# Side-chain swaps in a minibinder against ribonuclease VapC

The target is ribonuclease VapC from the Terrabacteria group.

Target sequence: MNFILDTDICIYWLKGNATVRDRFYKAGASEIAISVITIAELFYGAYNSARMNENLGQVETFTNGIDILQLSLVALRKFGEMKSTLQKSGQLITDFDLLIASTAIAENRVLVTNNIKHFDRISELKLENWLLA

Starting binder sequence: SDEEEIERLIKAIELALKLDLGDNVNVDILVKMIGAFIKKAKSIVKKGDKKTEKLLKKLLKKYNEEAPTFEKKVKKKEEKNQ

Folding the sequences together gives this model.
């Protein structure tokens, strides 16, 4: 089963959360990817942190060792479709979350997140929460 | 490509082994990342593919050269945390 990690799960992993760590190892690093959106968010967090150099080093280590999913045209088309649908039903989420979701759908990956409530509205999206045992 | 992925794993392991182990760095996670990256590199290598075999050998050589220094840093930090 192939996975894409949301930014919050990556942060829990980097901070040493045992449940996320154990699930990561169970899945295997070769089965796990992140989007370029998550990379941007992780670097923003590192540059905005009190311990910038340490956090940059961890983010660079992590992002160099994990598979990275680009924004494909399939994902971008899906993004436009989903955003229009969610807007019409009054259920919009942020563009960053929607780009991550559209990437997960385009790449046929399970999105791993603690923010199930936000993503549950997207019926095509396969979801897991690795903070739950 | 497989070669590019192993080269990125080499860089990731180099960064991890040389990382300053300040208070904000979780050592247990760092050690586990290094292990996972080595395992991932081994899984990429195809028997008889000289390019990826050479890259894996380079990765393992780099790890073995830096590991004693890294292990001392980990031990020193663990002693401070106790």
């Amino acid at each position: 089963m192939n996975f894409i990690l949301d930014t919050d799960i990556c942060i829990y992993w980097l901070k040493g959360n045992a449940t996320v760590r154990d699930r990561f190892y169970k899945a295997g690093a070769s089965e796990i990817a992140i989007s370029v959106i998550t990379i941007a968010e992780l670097f923003y967090g590192a540059y905005n942190s009190a311990r910038m150099n340490e956090n940059l080093g961890q983010v660079e280590t992590f992002t160099n060792g994990i598979d990275i999913l680009q924004l494909s045209l399939v994902a971008l088309r899906k993004f436009g479709e989903m955003k229009s649908t969610l807007q019409k039903s009054g259920q919009l989420i942020t563009d960053f979350d929607l780009l991550i979701a559209s990437t997960a759908i385009a790449e046929n990956r399970v999105l791993v997140t603690n923010n199930i409530k936000h993503f549950d509205r997207i019926s095509e999206l396969k979801l897991e929460n690795w903070l739950l045992a | 490509s497989d070669e590019e992925e192993i080269e990125r794993l080499i860089k990731a392991i180099e960064l991890a082994l040389k990382l300053d182990l300040g208070d904000n760095v979780n050592v247990d996670i760092l050690v586990k990342m290094i292990g996972a990256f080595i395992k991932k590199a081994k899984s990429i290598v195809k028997k008889g593919d000289k390019k990826t075999e050479k890259l894996l050998k380079k990765l393992l050589k780099k790890y073995n050269e830096e590991a004693p220094t890294f292990e001392k840093k980990v031990k020193k930090k663990e002693e401070k945390n106790q």

Every structure and outcome here reflects how a prediction model sees the interface, and none comes from an experiment.

## Step 1: E5D/R8M

We take the starting binder as our template, the design to beat, and make two swaps in its first helix, E5D/R8M. Together they are predicted to impair binding. One shortens an acidic side chain and the other removes a positive charge, but neither design can be placed reliably on the target, so contacts offer no explanation.

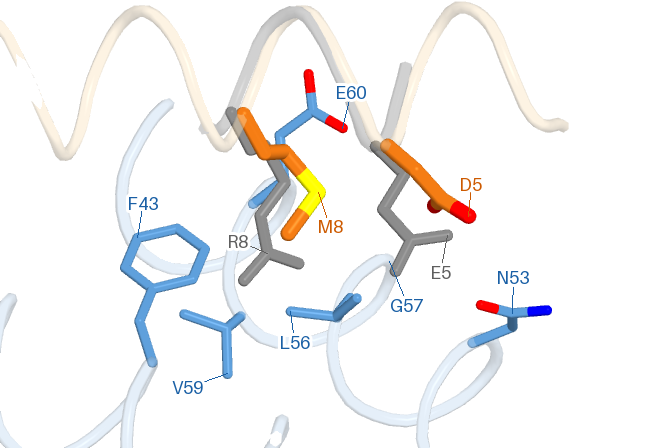
E5D/R8M near target F43, N53, L56, G57, V59 and E60, with the old binder laid onto the new pose, old side chains in gray, new ones in orange and target residues in blue. These views use one predicted model apiece and draw its polar contacts as dashes; a bond that most other predictions lack is treated as absent in the text.

## Step 2: N26R

N26R, in the loop between the binder's first two helices, is expected to hurt. A small neutral amide becomes a long, positively charged side chain. The binding position remains uncertain, so we cannot say what the arginine meets.

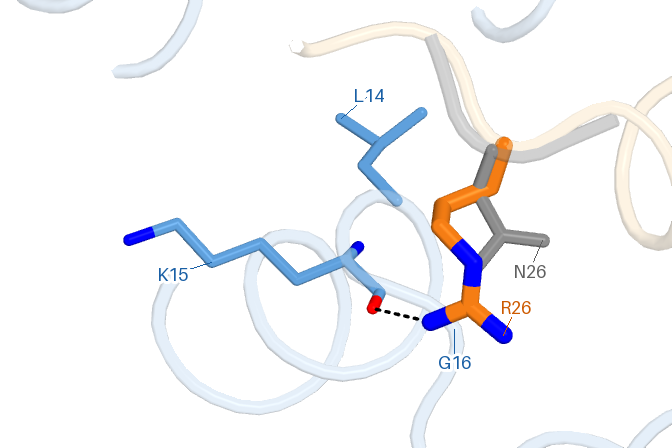
N26R, shown with target L14, K15 and G16.

## Step 3: L19P

In the same loop we try L19P, which is predicted to weaken binding. Proline restricts the backbone and offers less hydrophobic reach than leucine. Either could matter, though without a dependable complex these remain guesses.

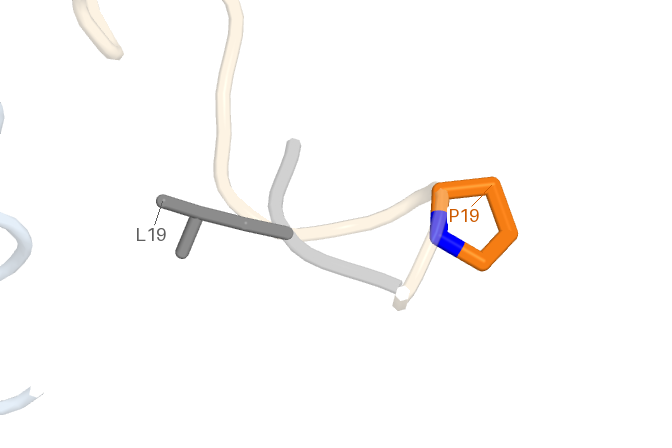
L19P, with the old binder laid onto the new pose and no target residue close enough to draw.

## Step 4: L9E/K32A

L9E/K32A changes both the first and second helices, and the prediction is for impaired binding. A hydrophobic side chain becomes acidic while a lysine shrinks to alanine. There is still no trustworthy interface to inspect, and we cannot divide the blame. The starting binder remains the template.

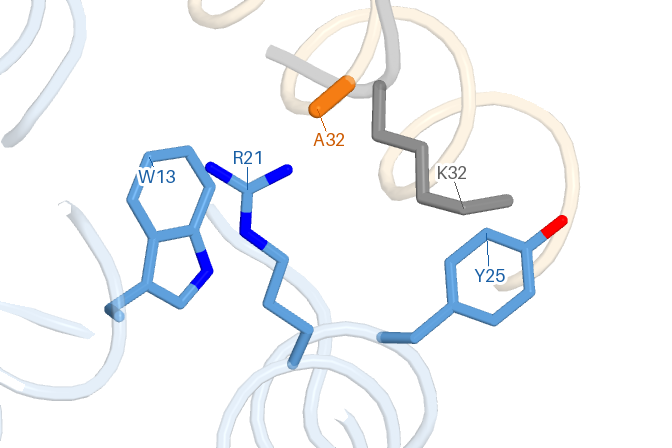
The K32A swap of this pair, with target W13, R21 and Y25.

## Step 5: I29T

I29T, in the second helix, is predicted to strengthen binding greatly. For the first time, the binder settles into a well-defined position. Its T29 rests against target W13 and R21 and forms a hydrogen bond with that arginine.

Threonine keeps the branched shape of isoleucine but is smaller and carries a hydroxyl. A plausible reading is that this patch suits a side chain that can both fit closely and share a hydrogen bond. I29T goes into the template.

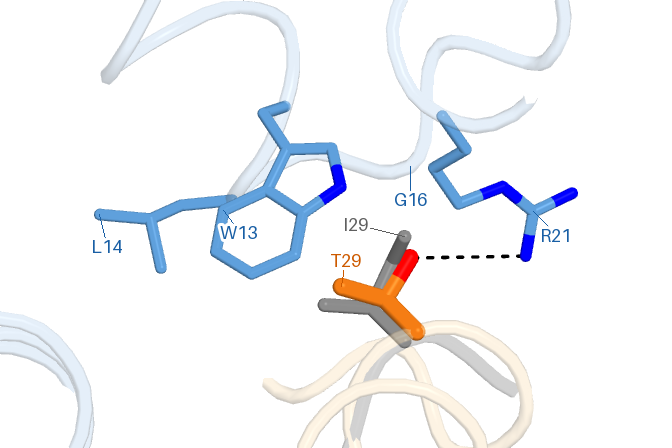
I29T among target W13, L14, G16 and R21.

## Step 6: R8H

Back in the first helix, R8H is expected to hurt badly. In the template, binder R8 hydrogen-bonds to the backbone of target T63 and I66 and lies against N64. With histidine there, the binder's placement becomes uncertain again.

These target residues sit at and just past the end of a helix, where backbone carbonyls are often free to accept hydrogen bonds. Arginine has the reach, donors and positive charge for such a site, and the shorter, mostly neutral histidine probably cannot stand in.

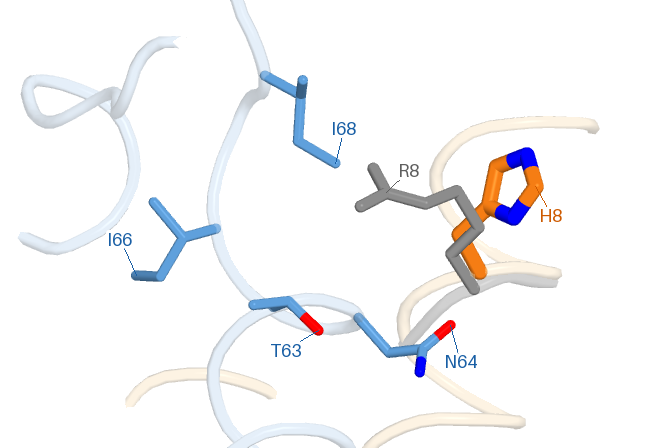
R8H, with the variant laid onto the earlier design's pose beside target T63, N64, I66 and I68.

## Step 7: F37M

With F37M in the second helix, predicted binding weakens sharply. Binder F37 lies over target T61 and G65, whereas the methionine variant has no reliable placement. Glycine lacks a side chain and leaves its backbone exposed, so a flat, rigid ring may cover this spot better than a flexible chain does.

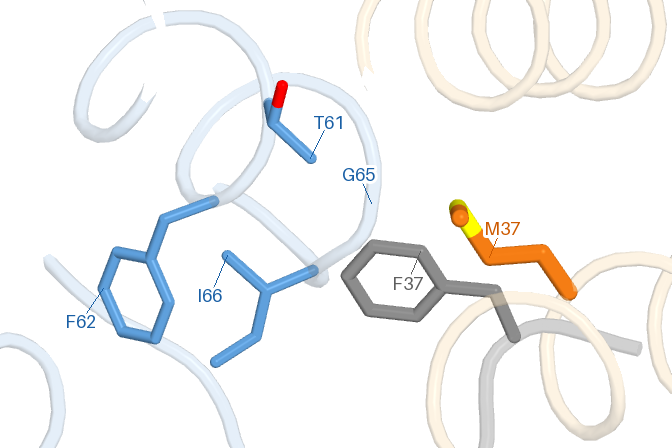
F37M beside target T61, F62, G65 and I66.

## Step 8: E5K/K32F

The next pair, E5K/K32F, is predicted to improve binding by a wide margin. In the first helix, binder E5 sits near the similarly negative target D67, and K5 turns that repulsion into a salt bridge. In the second, binder K32 only grazes target R21, while F32 nestles among W13, R21, F24 and Y25, a largely aromatic patch that should suit a ring.

Nearby, binder T29 gains a hydrogen bond to the backbone of target W13, and binder M33 reaches target F62. Both swaps make chemical sense, but they arrive together and neither can claim the gain alone. Both join I29T in the template.

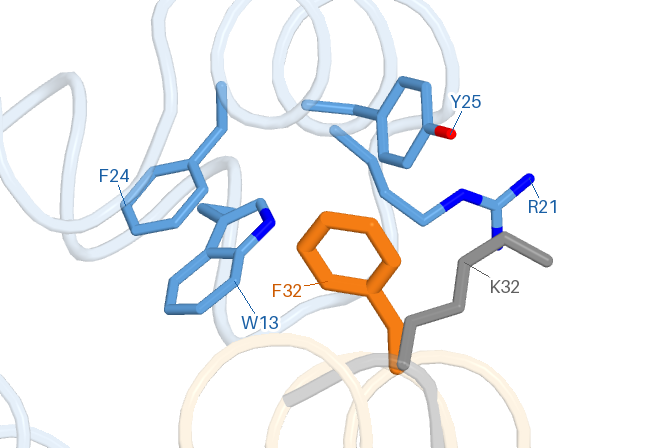
The K32F swap of this pair, with target W13, R21, F24 and Y25.

## Step 9: R8K/D23I

R8K/D23I is predicted to impair binding severely. Binder K8 keeps the positive charge but only brushes target N64, losing arginine's hydrogen bonds to the T63 and I66 backbone and its contact with I68. In the loop, binder D23 skims target R51 and E54, while I23 leans on R51.

Given what happens with R8H, the lost arginine is the likelier cause, which suggests that charge alone is insufficient there. We cannot exclude a cost from D23I, and neither swap is kept.

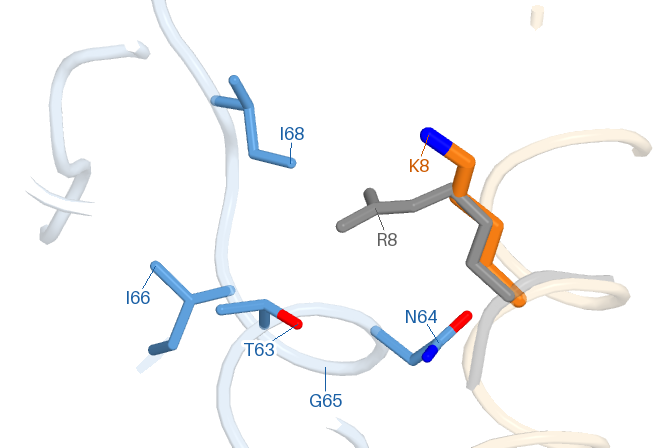
The R8K swap of this pair, with target T63, N64, G65, I66 and I68.

## Step 10: K40V

Further along the second helix, K40V is expected to hurt. Valine preserves the contact with target A29 and S30, but lysine's salt bridge to D67 and hydrogen bond to the G65 backbone both disappear. The charged tip of binder K40 thus seems to add something that hydrocarbon alone cannot supply.

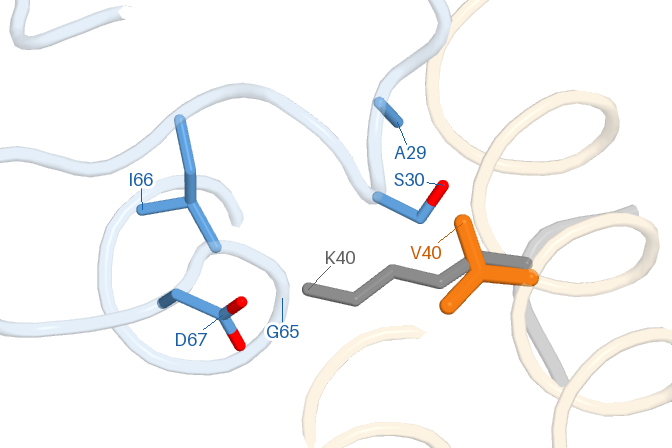
K40V with target A29, S30, G65, I66 and D67.

## Step 11: R8I/A36I

For R8I/A36I, the prediction is much weaker binding. The variant has no dependable position on the target, so we can reason only from the template. Isoleucine cannot make the side-chain hydrogen bonds of binder R8, and extra bulk at binder A36, which lightly touches target A29, might crowd the interface. The two effects cannot be separated here.

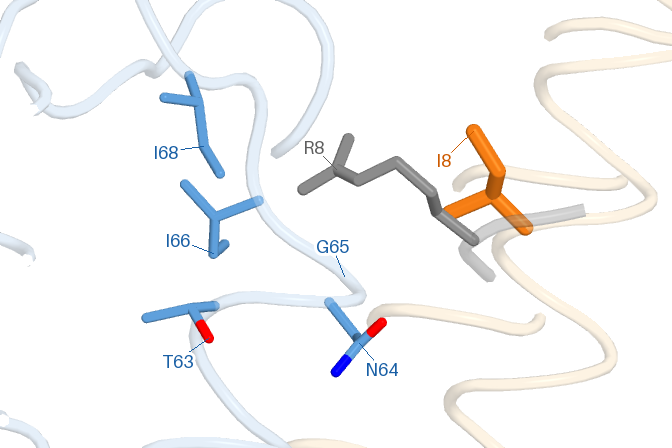
The R8I swap of this pair, with target T63, N64, G65, I66 and I68.

## Step 12: N24D

Returning to the loop, N24D is predicted to improve binding. Like the asparagine, binder D24 touches target R51, hydrogen-bonds to N55, and uses its own backbone to bond with E54 and Q58. Its neighbor, binder D23, now settles against R51 too.

The new negative charge may be welcome near the positive R51, but it also lies close to the negative E54, so the contacts explain the gain only in part. N24D is carried into the template.

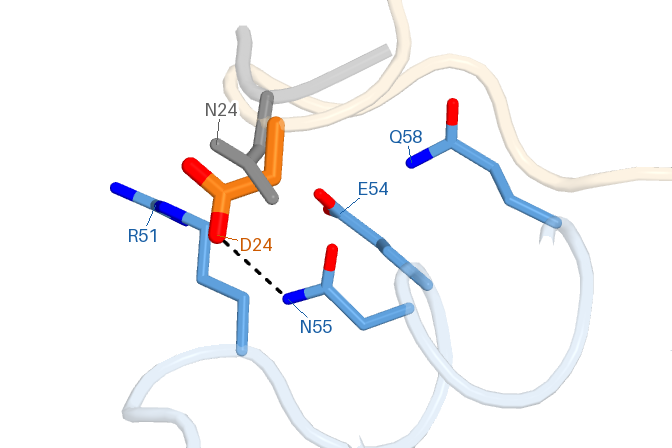
N24D among target R51, E54, N55 and Q58.

## Step 13: F37H

F37H is predicted to weaken binding. Binder H37 still covers target G65, but trades close packing with T61 for a hydrogen bond to its backbone. Elsewhere, binder A12 and A16 gain contact with target T61, and binder N26 bonds to the backbone of target K15.

Against those gains, binder K5 loses its salt bridge to target D67, and binder R8 and K11 lose touch with target I68 and N64, respectively. Taken with F37M, this suggests a preference for a side chain that is both flat and nonpolar. The template keeps F37.

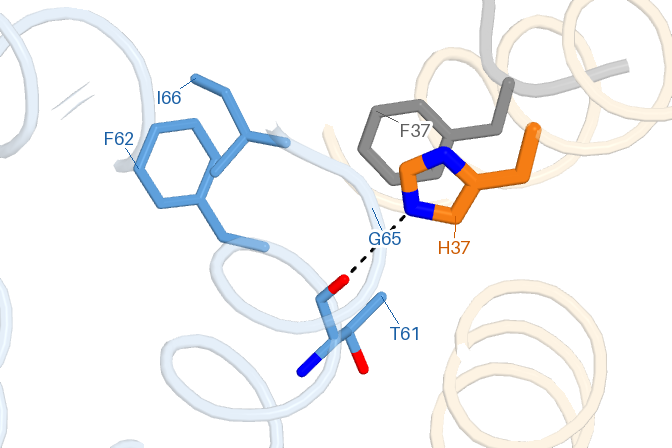
F37H beside target T61, F62, G65 and I66.

## Step 14: F32Y

F32Y leaves predicted binding about the same. Binder F32 contacts target W13, R21, F24 and Y25, while Y32 retains only R21. The contacts do not explain why that costs so little, which cautions us against treating each modelled contact as essential. With no clear gain, F32 stays.

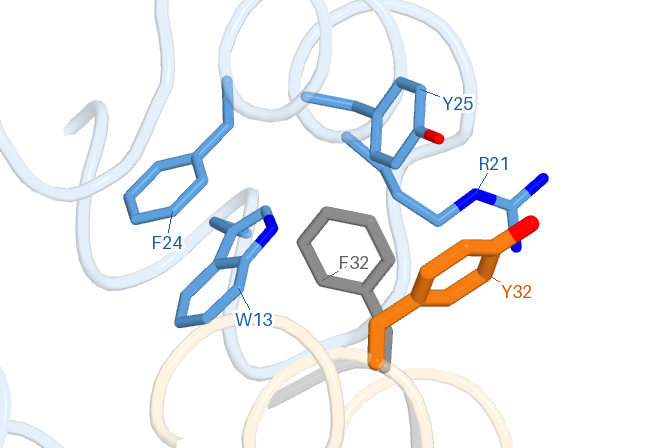
F32Y with target W13, R21, F24 and Y25.

## Step 15: A12L

In the first helix, A12L is expected to hurt a great deal. The methyl group of binder A12 sits against target N64, and with leucine the complex is no longer reliably defined. The likely reason is space: a larger side chain may hold the binder and target helices apart.

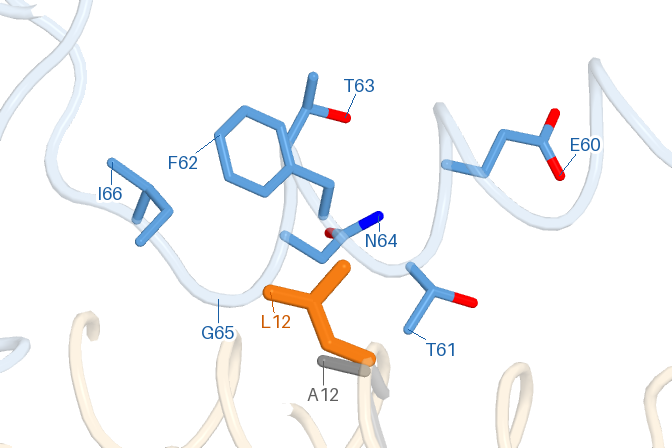
A12L, with the variant laid onto the earlier design's pose beside target E60, T61, F62, T63, N64, G65 and I66.

## Step 16: L15F/D20T

L15F/D20T is predicted to impair binding heavily. In the first helix, binder F15 meets target E60 and T61 just as leucine does. In the loop, binder T20 removes a negative charge near target E54 but finds no lasting partner.

Further away, binder R8 and T29 gain hydrogen bonds to the backbone of target N64 and L14, respectively, and the backbone of binder N26 bonds to target E54. Yet the losses seen with F37H recur, including the salt bridge from binder K5 to target D67. The bulkier ring may shift the first helix, though D20T could also be responsible.

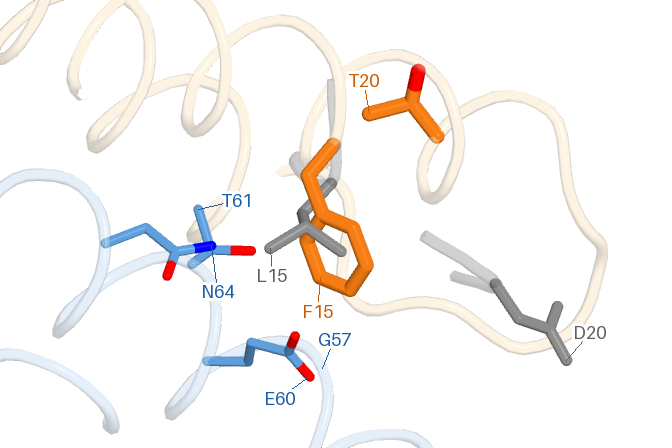
L15F/D20T with target G57, E60, T61 and N64.

## Step 17: L15H

With the single swap L15H, binding is predicted to weaken greatly. Binder H15 keeps contact with target E60 and T61, adds G57, and hydrogen-bonds to E60 and the G57 backbone. Binder N26 loses contact with target K15 while bonding through its own backbone to Q58, and binder T29 switches its hydrogen bond from the target's W13 backbone to R21.

New hydrogen bonds therefore do not guarantee a better design. Partly burying a polar ring may cost more than they repay, and both rings tried here may simply fit less well than leucine.

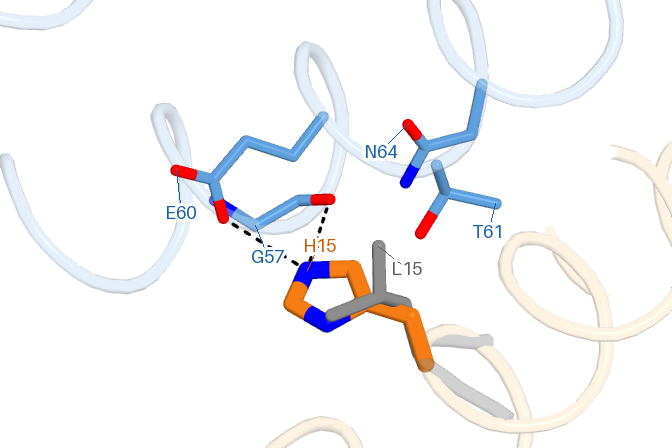
L15H with target G57, E60, T61 and N64.

## The design with E5K/N24D/I29T/K32F

The best design in the series is the template from step 12. It carries E5K/N24D/I29T/K32F and is predicted to bind far better than the starting binder, with a confidently modelled interface.

Final binder sequence: SDEEKIERLIKAIELALKLDLGDDVNVDTLVFMIGAFIKKAKSIVKKGDKKTEKLLKKLLKKYNEEAPTFEKKVKKKEEKNQ

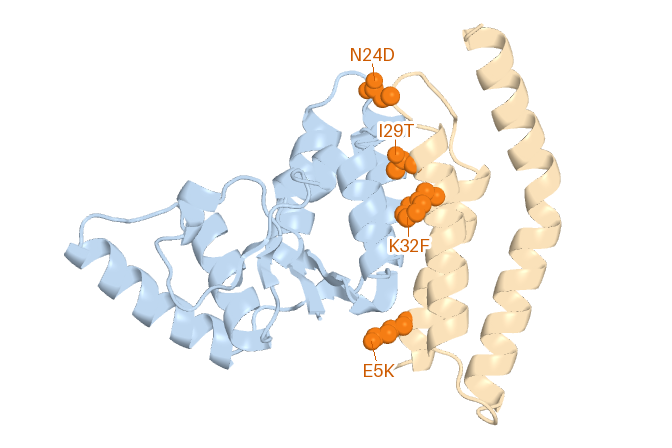
The whole final complex, with the target in pale blue, the binder in pale orange and side chains that differ from the start as orange spheres.

So what does this target want from a binder? Along the first helix, the predictions favor arginine at position 8, bonding to the backbone of target T63 and I66, with a small residue at 12 and leucine at 15. They also favor lysines at binder positions 5 and 40 facing target D67, although K5 is introduced only as half of a pair.

Along the second helix, they favor the small, polar threonine at 29 beside target W13, and phenylalanine at 37 over target T61 and G65. An aromatic ring at binder position 32 appears to suit the area around target R21, with phenylalanine and tyrosine faring about equally. In the loop, aspartate at 24 is preferred to asparagine beside target R51 and N55.

The predictions argue against replacing binder R8, enlarging A12 to leucine, putting a ring at 15, exchanging F37 for a flexible or polar side chain, or stripping the charged tip from K40.